A helix, the edge of a neighbouring strand and nearby loops form the surface that this nanobody covers on its target, a DUF4136 domain-containing protein from Flavobacteriaceae. Every structure and binding outcome here is computed, not measured.

Target sequence: MKTLKSIFALVSLICLVSCSSSKQTTVLDDDYKLTTVEYQAEDNSIEDLLNSYSDKSKFKKGQSLKESTFIQERERIAKLIRENKDPNFSIDQVSFEVDTTSTKNKFSVTAVVKE

Starting nanobody: EVQLQASGGGLVQAGGSLRLSCAASGRTSSRYAMAWFRQAPGKEREFVTAIYFRVGLISYTDSVKGRFTISRDNAKNTVYLEMNSLKPEDTAVYYCATTTESNLNLGLLEGEADYWGQGTQVTVSS

The two are predicted to dock like this:
């Protein structure tokens, strides 16, 4: 039997190296804080709509990266578009891009609406 | 069991474009995110981009921002990577991977991916 005991050359080796008894840390920790949210859409009237309601964003400056905020904001955008522009708008047309490169321990979000 | 089929690689000159595809088949109900990784000769495999299906979140590594775009076709269980303005340093084997992990991450750790596709070679000549 080769050394690796490679039984889990995989996971168990990585865990052993960490040595702390606690679970491995996530790829991202809570140190990143939100700076800005921007809205983009191919359709200018939709982009204008999103911008005019940006004060209703579920994102709060300084918040940490949380899954629930993205889910809630996606729902808000879809509802806003359905009520004002397109009753058949699909929530799948909304996505978010996150940027962590501008300032250390900060992130910004761009909400993108596709046609 | 999920099977991932990556395709679309090839040889292209610097400044050119390619579109990679990652088609998923099998039991896909447990997918949460799909990611692209790449491995250049003599280097470790590195994260490129991911799309998190439930939240609609997309993340890119710094070196590809503005040049690469990940997208999804739910009807075909397929994720695409559109690569524009390609550079010689983008030369690598590109792998797609998926995870059932529900935690939000801006980048997948290689060890957290549940399933991996076969790689597709991208070669960018100067």
């Amino acid at each position: 039997m080769k050394t690796l005991k490679s039984i889990f050359a995989l996971v168990s080796l990585i865990c052993l190296v960490s040595c702390s008894s606690s679970k491995q840390t996530t790829v991202l920790d809570d140190d990143y804080k939100l700076t800005t949210v921007e809205y983009q859409a191919e359709d200018n009237s939709i982009e204008d709509l999103l911008n005019s309601y940006s004060d209703k964003s579920k994102f709060k400056k300084g918040q940490s990266l949380k899954e629930s905020t993205f889910i809630q904001e996606r729902e808000r955008i879809a509802k806003l578009i359905r009520e004002n522009k397109d009753p058949n708008f699909s929530i799948d047309q909304v996505s978010f891009e996150v940027d962590t490169t501008s300032t250390k321990n900060k992130f910004s979000v761009t909400a993108v609406v596709k046609e | 069991e999920v099977q991932l089929q990556a395709s679309g690689g090839g040889l292209v000159q610097a400044g050119g474009s390619l579109r990679l595809s990652c088609a998923a088949s099998g039991r896909t109900s447990s997918r949460y995110a799909m990611a692209w990784f790449r491995q250049a000769p003599g280097k470790e495999r590195e994260f490129v981009t991911a799309i998190y299906f439930r939240v609609g979140l997309i993340s890119y590594t710094d070196s590809v921002k503005g040049r690469f775009t990940i997208s999804r076709d739910n009807a075909k269980n397929t994720v695409y990577l559109e690569m524009n303005s390609l550079k010689p340093e983008d030369t690598a084997v590109y792998y797609c991977a998926t995870t059932t992990e529900s935690n939000l991450n801006l980048g997948l750790l290689e060890g957290e991916a549940d399933y991996w596709g076969q790689g597709t070679q991208v070669t960018v000549s100067s």

Residues are numbered sequentially along each chain, not by an antibody scheme. At the start, the binder's CDR2 residues G56 and I58 pair backbone to backbone with the target strand at F96 and V98. Binder V55 and L57 rest against the target helix, which carries E67, F70 and I71. Each candidate is compared with the reference, the best design so far.

Would G to N at position 56, with L to G at position 104, hurt the binder's grip? No, it is predicted to improve it, and this candidate becomes the reference. N56 keeps the backbone pairing with target F96 and adds packing against S95, while position 104 in CDR3 gives up its contact with target E67. The pose shifts, bringing binder V55 onto target F70 and letting binder S59 hydrogen-bond to the backbone of target V98. A closer CDR2 fit may explain the gain, but neither change is isolated.

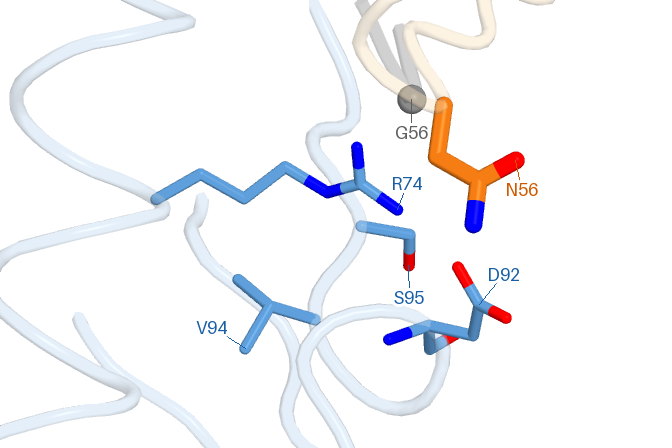
G to N at position 56, with the old side chain gray, the new one orange, and target R74, D92, V94 and S95 blue. Only one of the repeated predictions is pictured each time, with dashes for its possible hydrogen bonds; a bond that most other predictions lack is treated as absent in the text.

Would a candidate with L to F at position 57 and N to H at position 105 improve on the reference? No, it is a predicted setback. F57 retains target F70 and V98 and also reaches L65, while H105 trades a hydrogen bond to target D30 for packing on L28. Either the bulkier ring or the lost bond could be responsible.

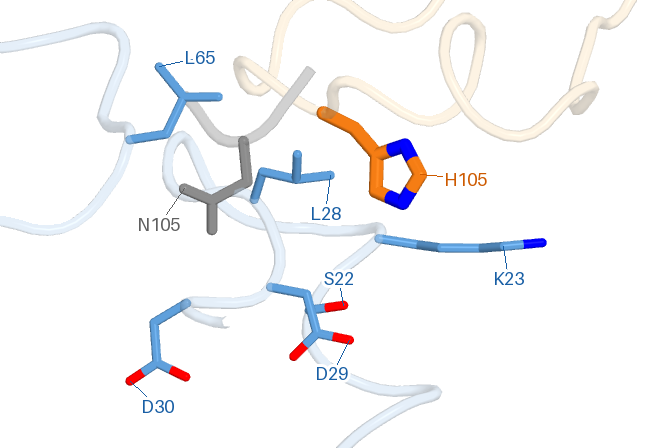
N to H at position 105, with target L28, D29, D30 and L65.

Imagine R to E at position 54, L to N at position 57, S to T at position 59 and G to R at position 104. How would affinity compare? Predicted affinity is far lower. No reliable pose emerges, so only the old contacts offer clues. Binder R54 forms a salt bridge with target E67, which glutamate would tend to repel, and polar asparagine seems a poor substitute for leucine against target F70 and V98.

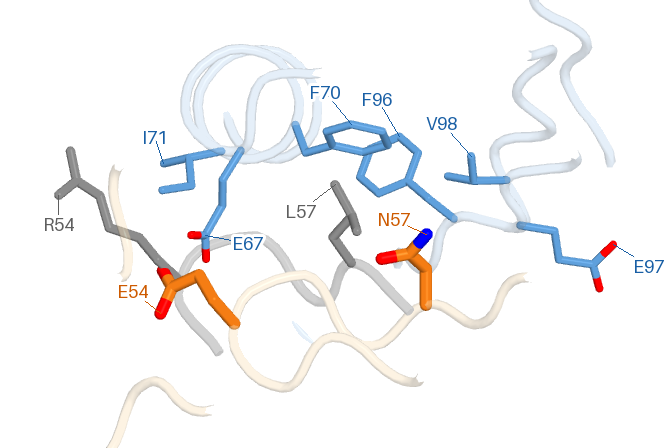
R to E at position 54 and L to N at position 57, with target E67, F70, I71 and V98.

Would I to M at position 58 loosen the binder's hold? No, the modelled hold improves, and M58 is carried forward. The backbone bonds to target F96 and V98 persist, and methionine adds contact with target S95. Its flexible, unbranched side chain may lie more comfortably across the strand.

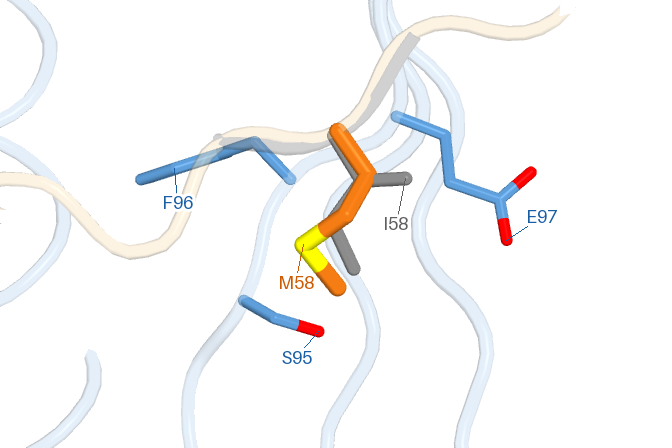
I to M at position 58, with target S95, F96 and E97.

Would M to E at position 58 make a better binder? No, the prediction is a step back. Glutamate keeps the backbone pairing and gains a salt bridge to target K114, but leaves target S95 and sits near the negatively charged E97. Repulsion and lost packing plausibly outweigh the new bridge.

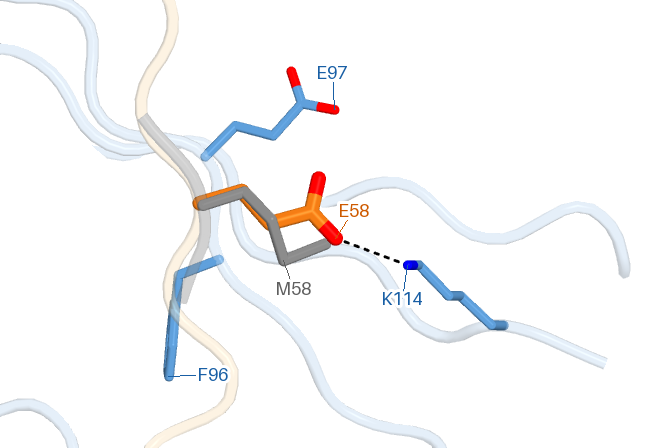
M to E at position 58, with target F96, E97 and K114.

Suppose the only change is S to G at position 59. How would affinity compare? It is expected to be lower. Serine hydrogen-bonds to the backbone of target V98, whereas glycine only grazes that residue. Glycine's flexibility may also loosen this paired stretch of CDR2.

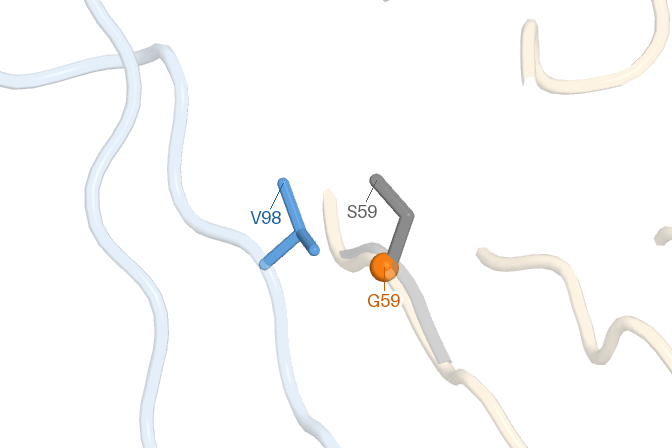
S to G at position 59, with target V98.

Would the grip suffer from R to S at position 54, M to R at position 58, G to N at position 107 and E to P at position 110? Yes, predicted binding weakens sharply. At position 54, the salt bridge to target E67 becomes a hydrogen bond and the bond to target R74 disappears. R58 stays paired with the strand and hydrogen-bonds to target S95, while binder N107 and P110 make little or no contact. Binder V55 and S59 also lose contacts, so a weakened CDR2 is a plausible cause.

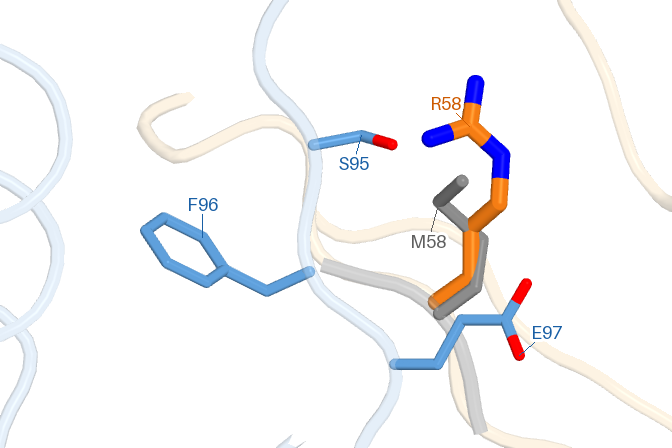
M to R at position 58, with target S95, F96 and E97.

Would G to S at position 104 improve on the reference? No, it is computed to be a lateral move, and G104 stays. Glycine only brushes target L65, K66 and E67, and serine makes no lasting contact, so little seems to be at stake.

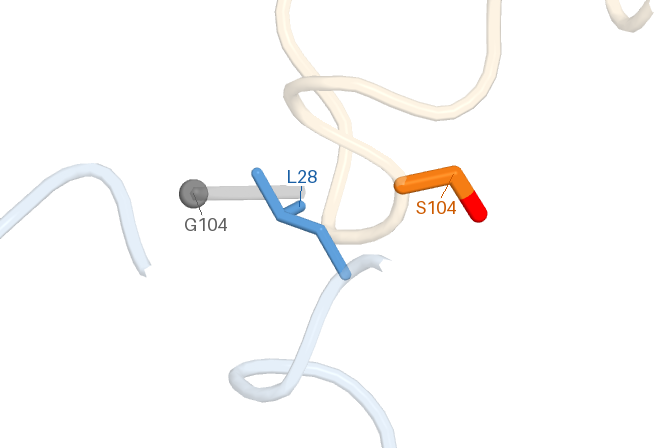
G to S at position 104, with target L28.

Picture S to P at position 102 together with L to K at position 109. Where would affinity stand? It is predicted to be comparable, and the reference stays. Position 102 skims target E67 either way, and position 109 loses only a faint contact with target T100. Binder S59 also loses its bond to target V98, which suggests that this bond is not always essential.

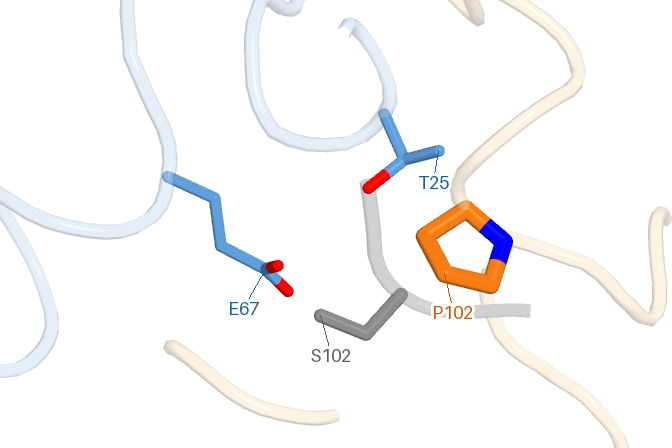
S to P at position 102, with target T25 and E67.

Would L to S at position 57 and S to M at position 102 hurt binding? Yes, modelled binding is much weaker. Leucine nestles against target F70, F96 and V98, which the small, polar serine scarcely reaches, while position 102 remains marginal. Binder R54 and S59 lose hydrogen bonds as the pose shifts. Uncovering the hydrophobic patch is the likelier cause.

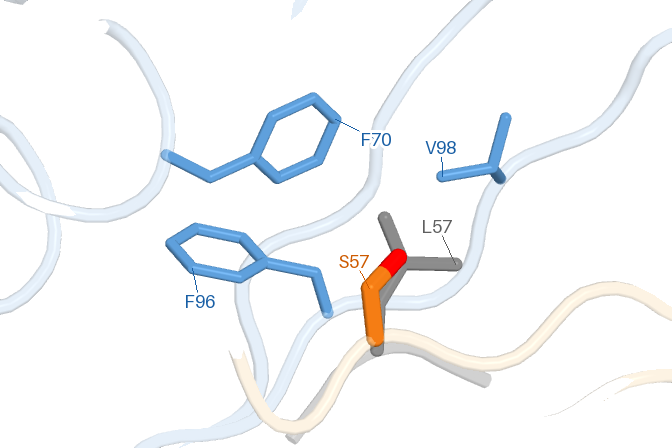
L to S at position 57, with target F70, F96 and V98.

Would adopting V to S at position 55 and N to Y at position 56 be an advance? No, it is a large predicted setback. S55 hydrogen-bonds to target E67 but abandons valine's contacts with F70 and I71. Y56 leans on target R74 but lacks asparagine's bond to the backbone of target V94. The binder takes a different pose, perhaps because its fit to both helix and strand is disturbed.

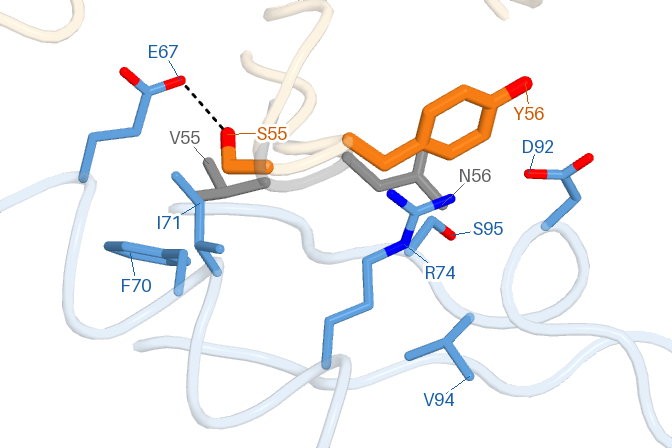
V to S at position 55 and N to Y at position 56, with target E67, F70, I71, R74 and V94.

Consider L to Y at position 57, N to V at position 105, G to L at position 107 and E to I at position 112. How would affinity compare? It is computed to be far lower, with no dependable pose to inspect. Tyrosine may be too large or polar for leucine's place against target F70, F96 and V98. Binder N105, which contacts target D29, is also replaced, so the cause remains uncertain.

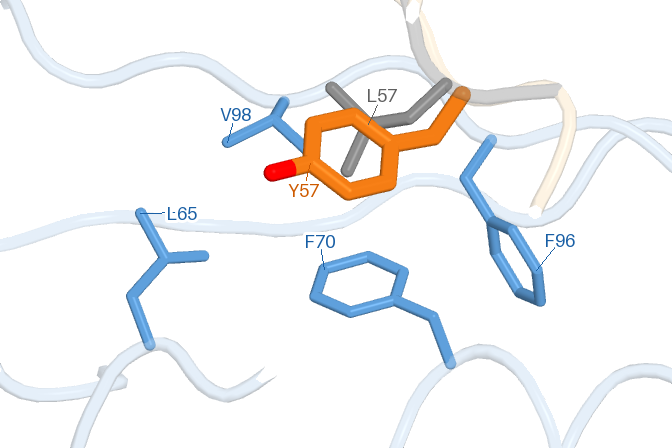
L to Y at position 57, with target L65, F70, F96 and V98.

Would E to D at position 112 weaken the grip? No, predicted binding holds steady, and the change is not kept. Neither acidic side chain makes a stable target contact from this CDR3 position.

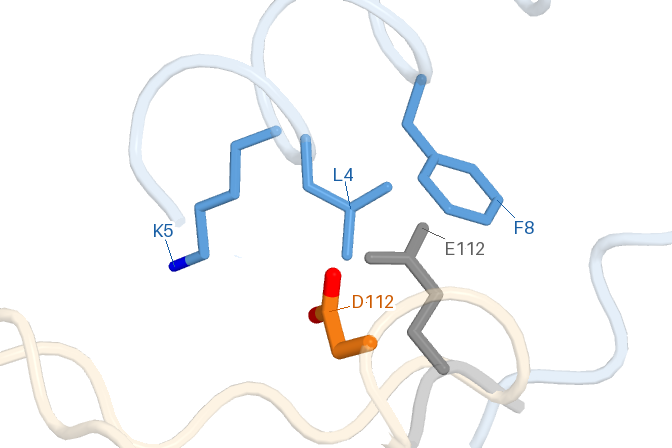
E to D at position 112, with target L4, K5 and F8.

Would E to S at position 112 give a better design? No, the prediction is level, and the reference stands. Serine also stays clear of the target, suggesting that charge here matters little.

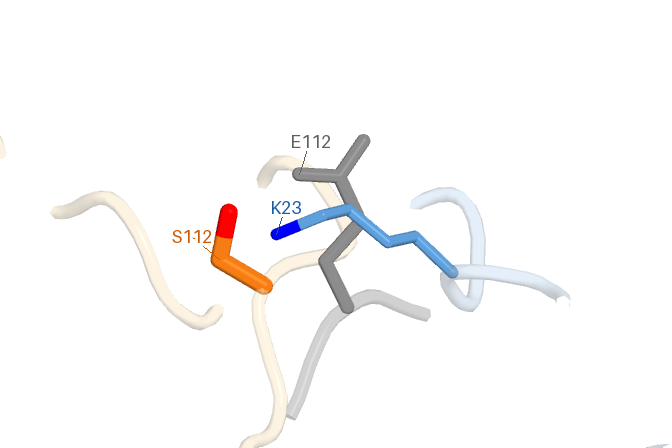
E to S at position 112, with target K23.

Imagine Y to N at position 52, S to P at position 102, N to I at position 105 and L to A at position 106. How would affinity compare? Predicted affinity is higher, and all four changes enter the reference. N52 hydrogen-bonds to target E67, where tyrosine has no lasting contact. In CDR3, position 105 leaves target D29 and only brushes L65, A106 gives up target L65, and P102 sits free. In the shifted pose, binder S59 settles against target V98 and binder E110 against target Y32. The new bond may help, but the credit belongs to the set.

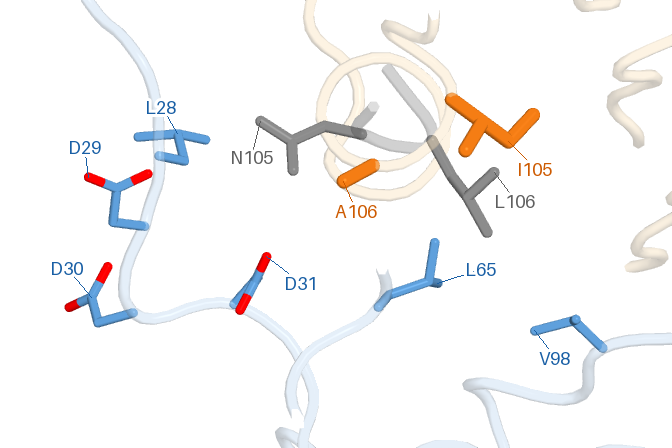
L to A at position 106 and N to I at position 105, with target L28, D29, L65 and V98.

Would V to M at position 55 and L to F at position 57 hurt the binder's hold? Yes, it is expected to weaken greatly. M55 loses valine's contact with target I71, F57 extends to target L65, and binder N52 loses its bond to target E67. Larger side chains may push CDR2 out of position, consistent with the earlier F57 candidate, although neither isolates that change.

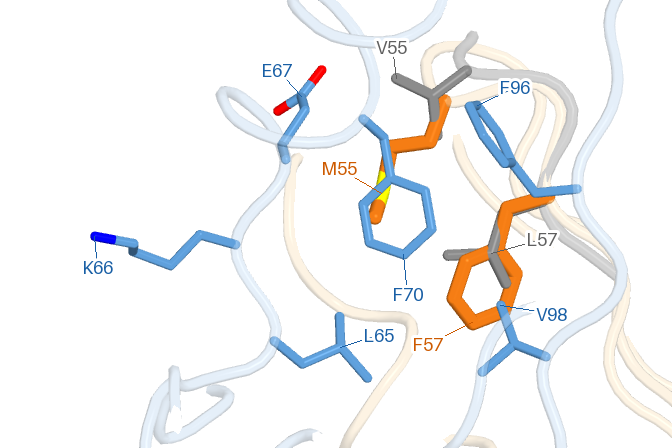
V to M at position 55 and L to F at position 57, with target L65, E67, F70 and V98.

Would M to I at position 58 with G to E at position 111 improve on the reference? No, the model shows a major setback. I58 keeps the backbone pairing and contacts target E97, while position 111 stays off the target. Binder N52 and S59 lose their hydrogen bonds, and new packing by binder I105 apparently fails to compensate. This fits the earlier preference for methionine, though E111 may contribute.

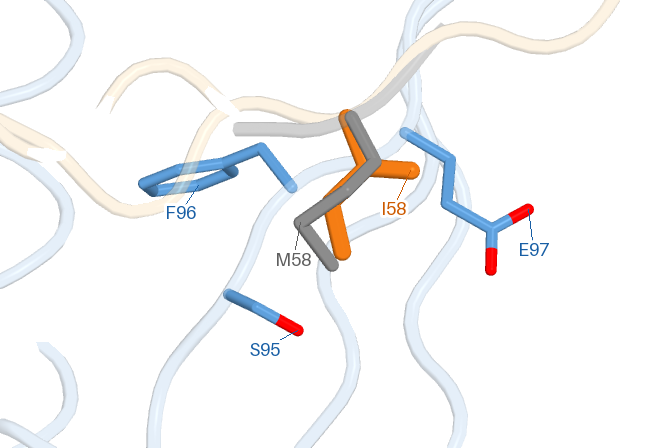
M to I at position 58, with target S95, F96 and E97.

Take N to Q at position 56, S to N at position 59, N to R at position 103 and E to Y at position 110. Where would affinity stand? It is predicted to be far lower. Q56 loses asparagine's bonds to the backbone of target D92 and V94, and N59 bonds to target T100 instead of V98. R103 leaves target E67, while Y110 maintains contact with target Y32. The longer polar side chains may be poorly placed to reach the target backbone.

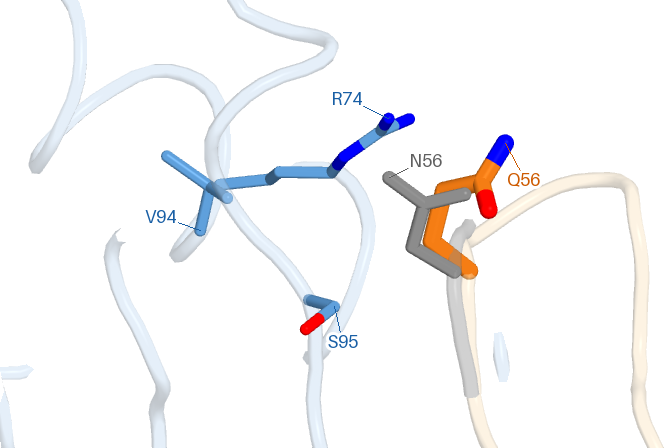
N to Q at position 56, with target R74, V94 and S95.

The best design carries N52, N56, M58, P102, G104, I105 and A106. It is predicted to bind far better than the start, with a confidently modelled interface.

Final nanobody: EVQLQASGGGLVQAGGSLRLSCAASGRTSSRYAMAWFRQAPGKEREFVTAINFRVNLMSYTDSVKGRFTISRDNAKNTVYLEMNSLKPEDTAVYYCATTTEPNGIAGLLEGEADYWGQGTQVTVSS

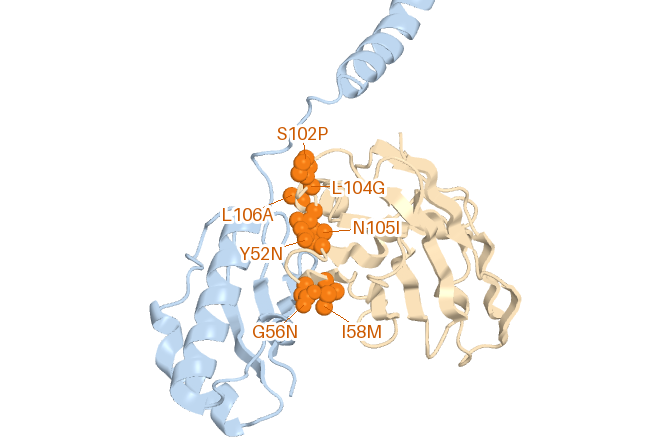
The final complex, with the target pale blue, the binder pale orange and side chains that differ from the start as orange spheres.

The predictions favor a binder whose CDR2 pairs with the target strand while covering the helix. Along the strand, they favor methionine at binder position 58, the only improvement shown by a single change, flanked by short polar N56 and S59, which bond to the target backbone. Facing target F70, I71 and V98, they favor modest aliphatic side chains, as in binder V55 and L57. Target E67 is met by a positive charge from binder R54 and a hydrogen bond from binder N52.

CDR3 appears more tolerant, particularly at positions 104 and 112. The predictions argue against glutamate at position 58 and glycine at position 59. Judging from combined changes, they also disfavor losing R54, lengthening the side chains at 56 and 59, and putting polar or bulkier residues at 55 and 57.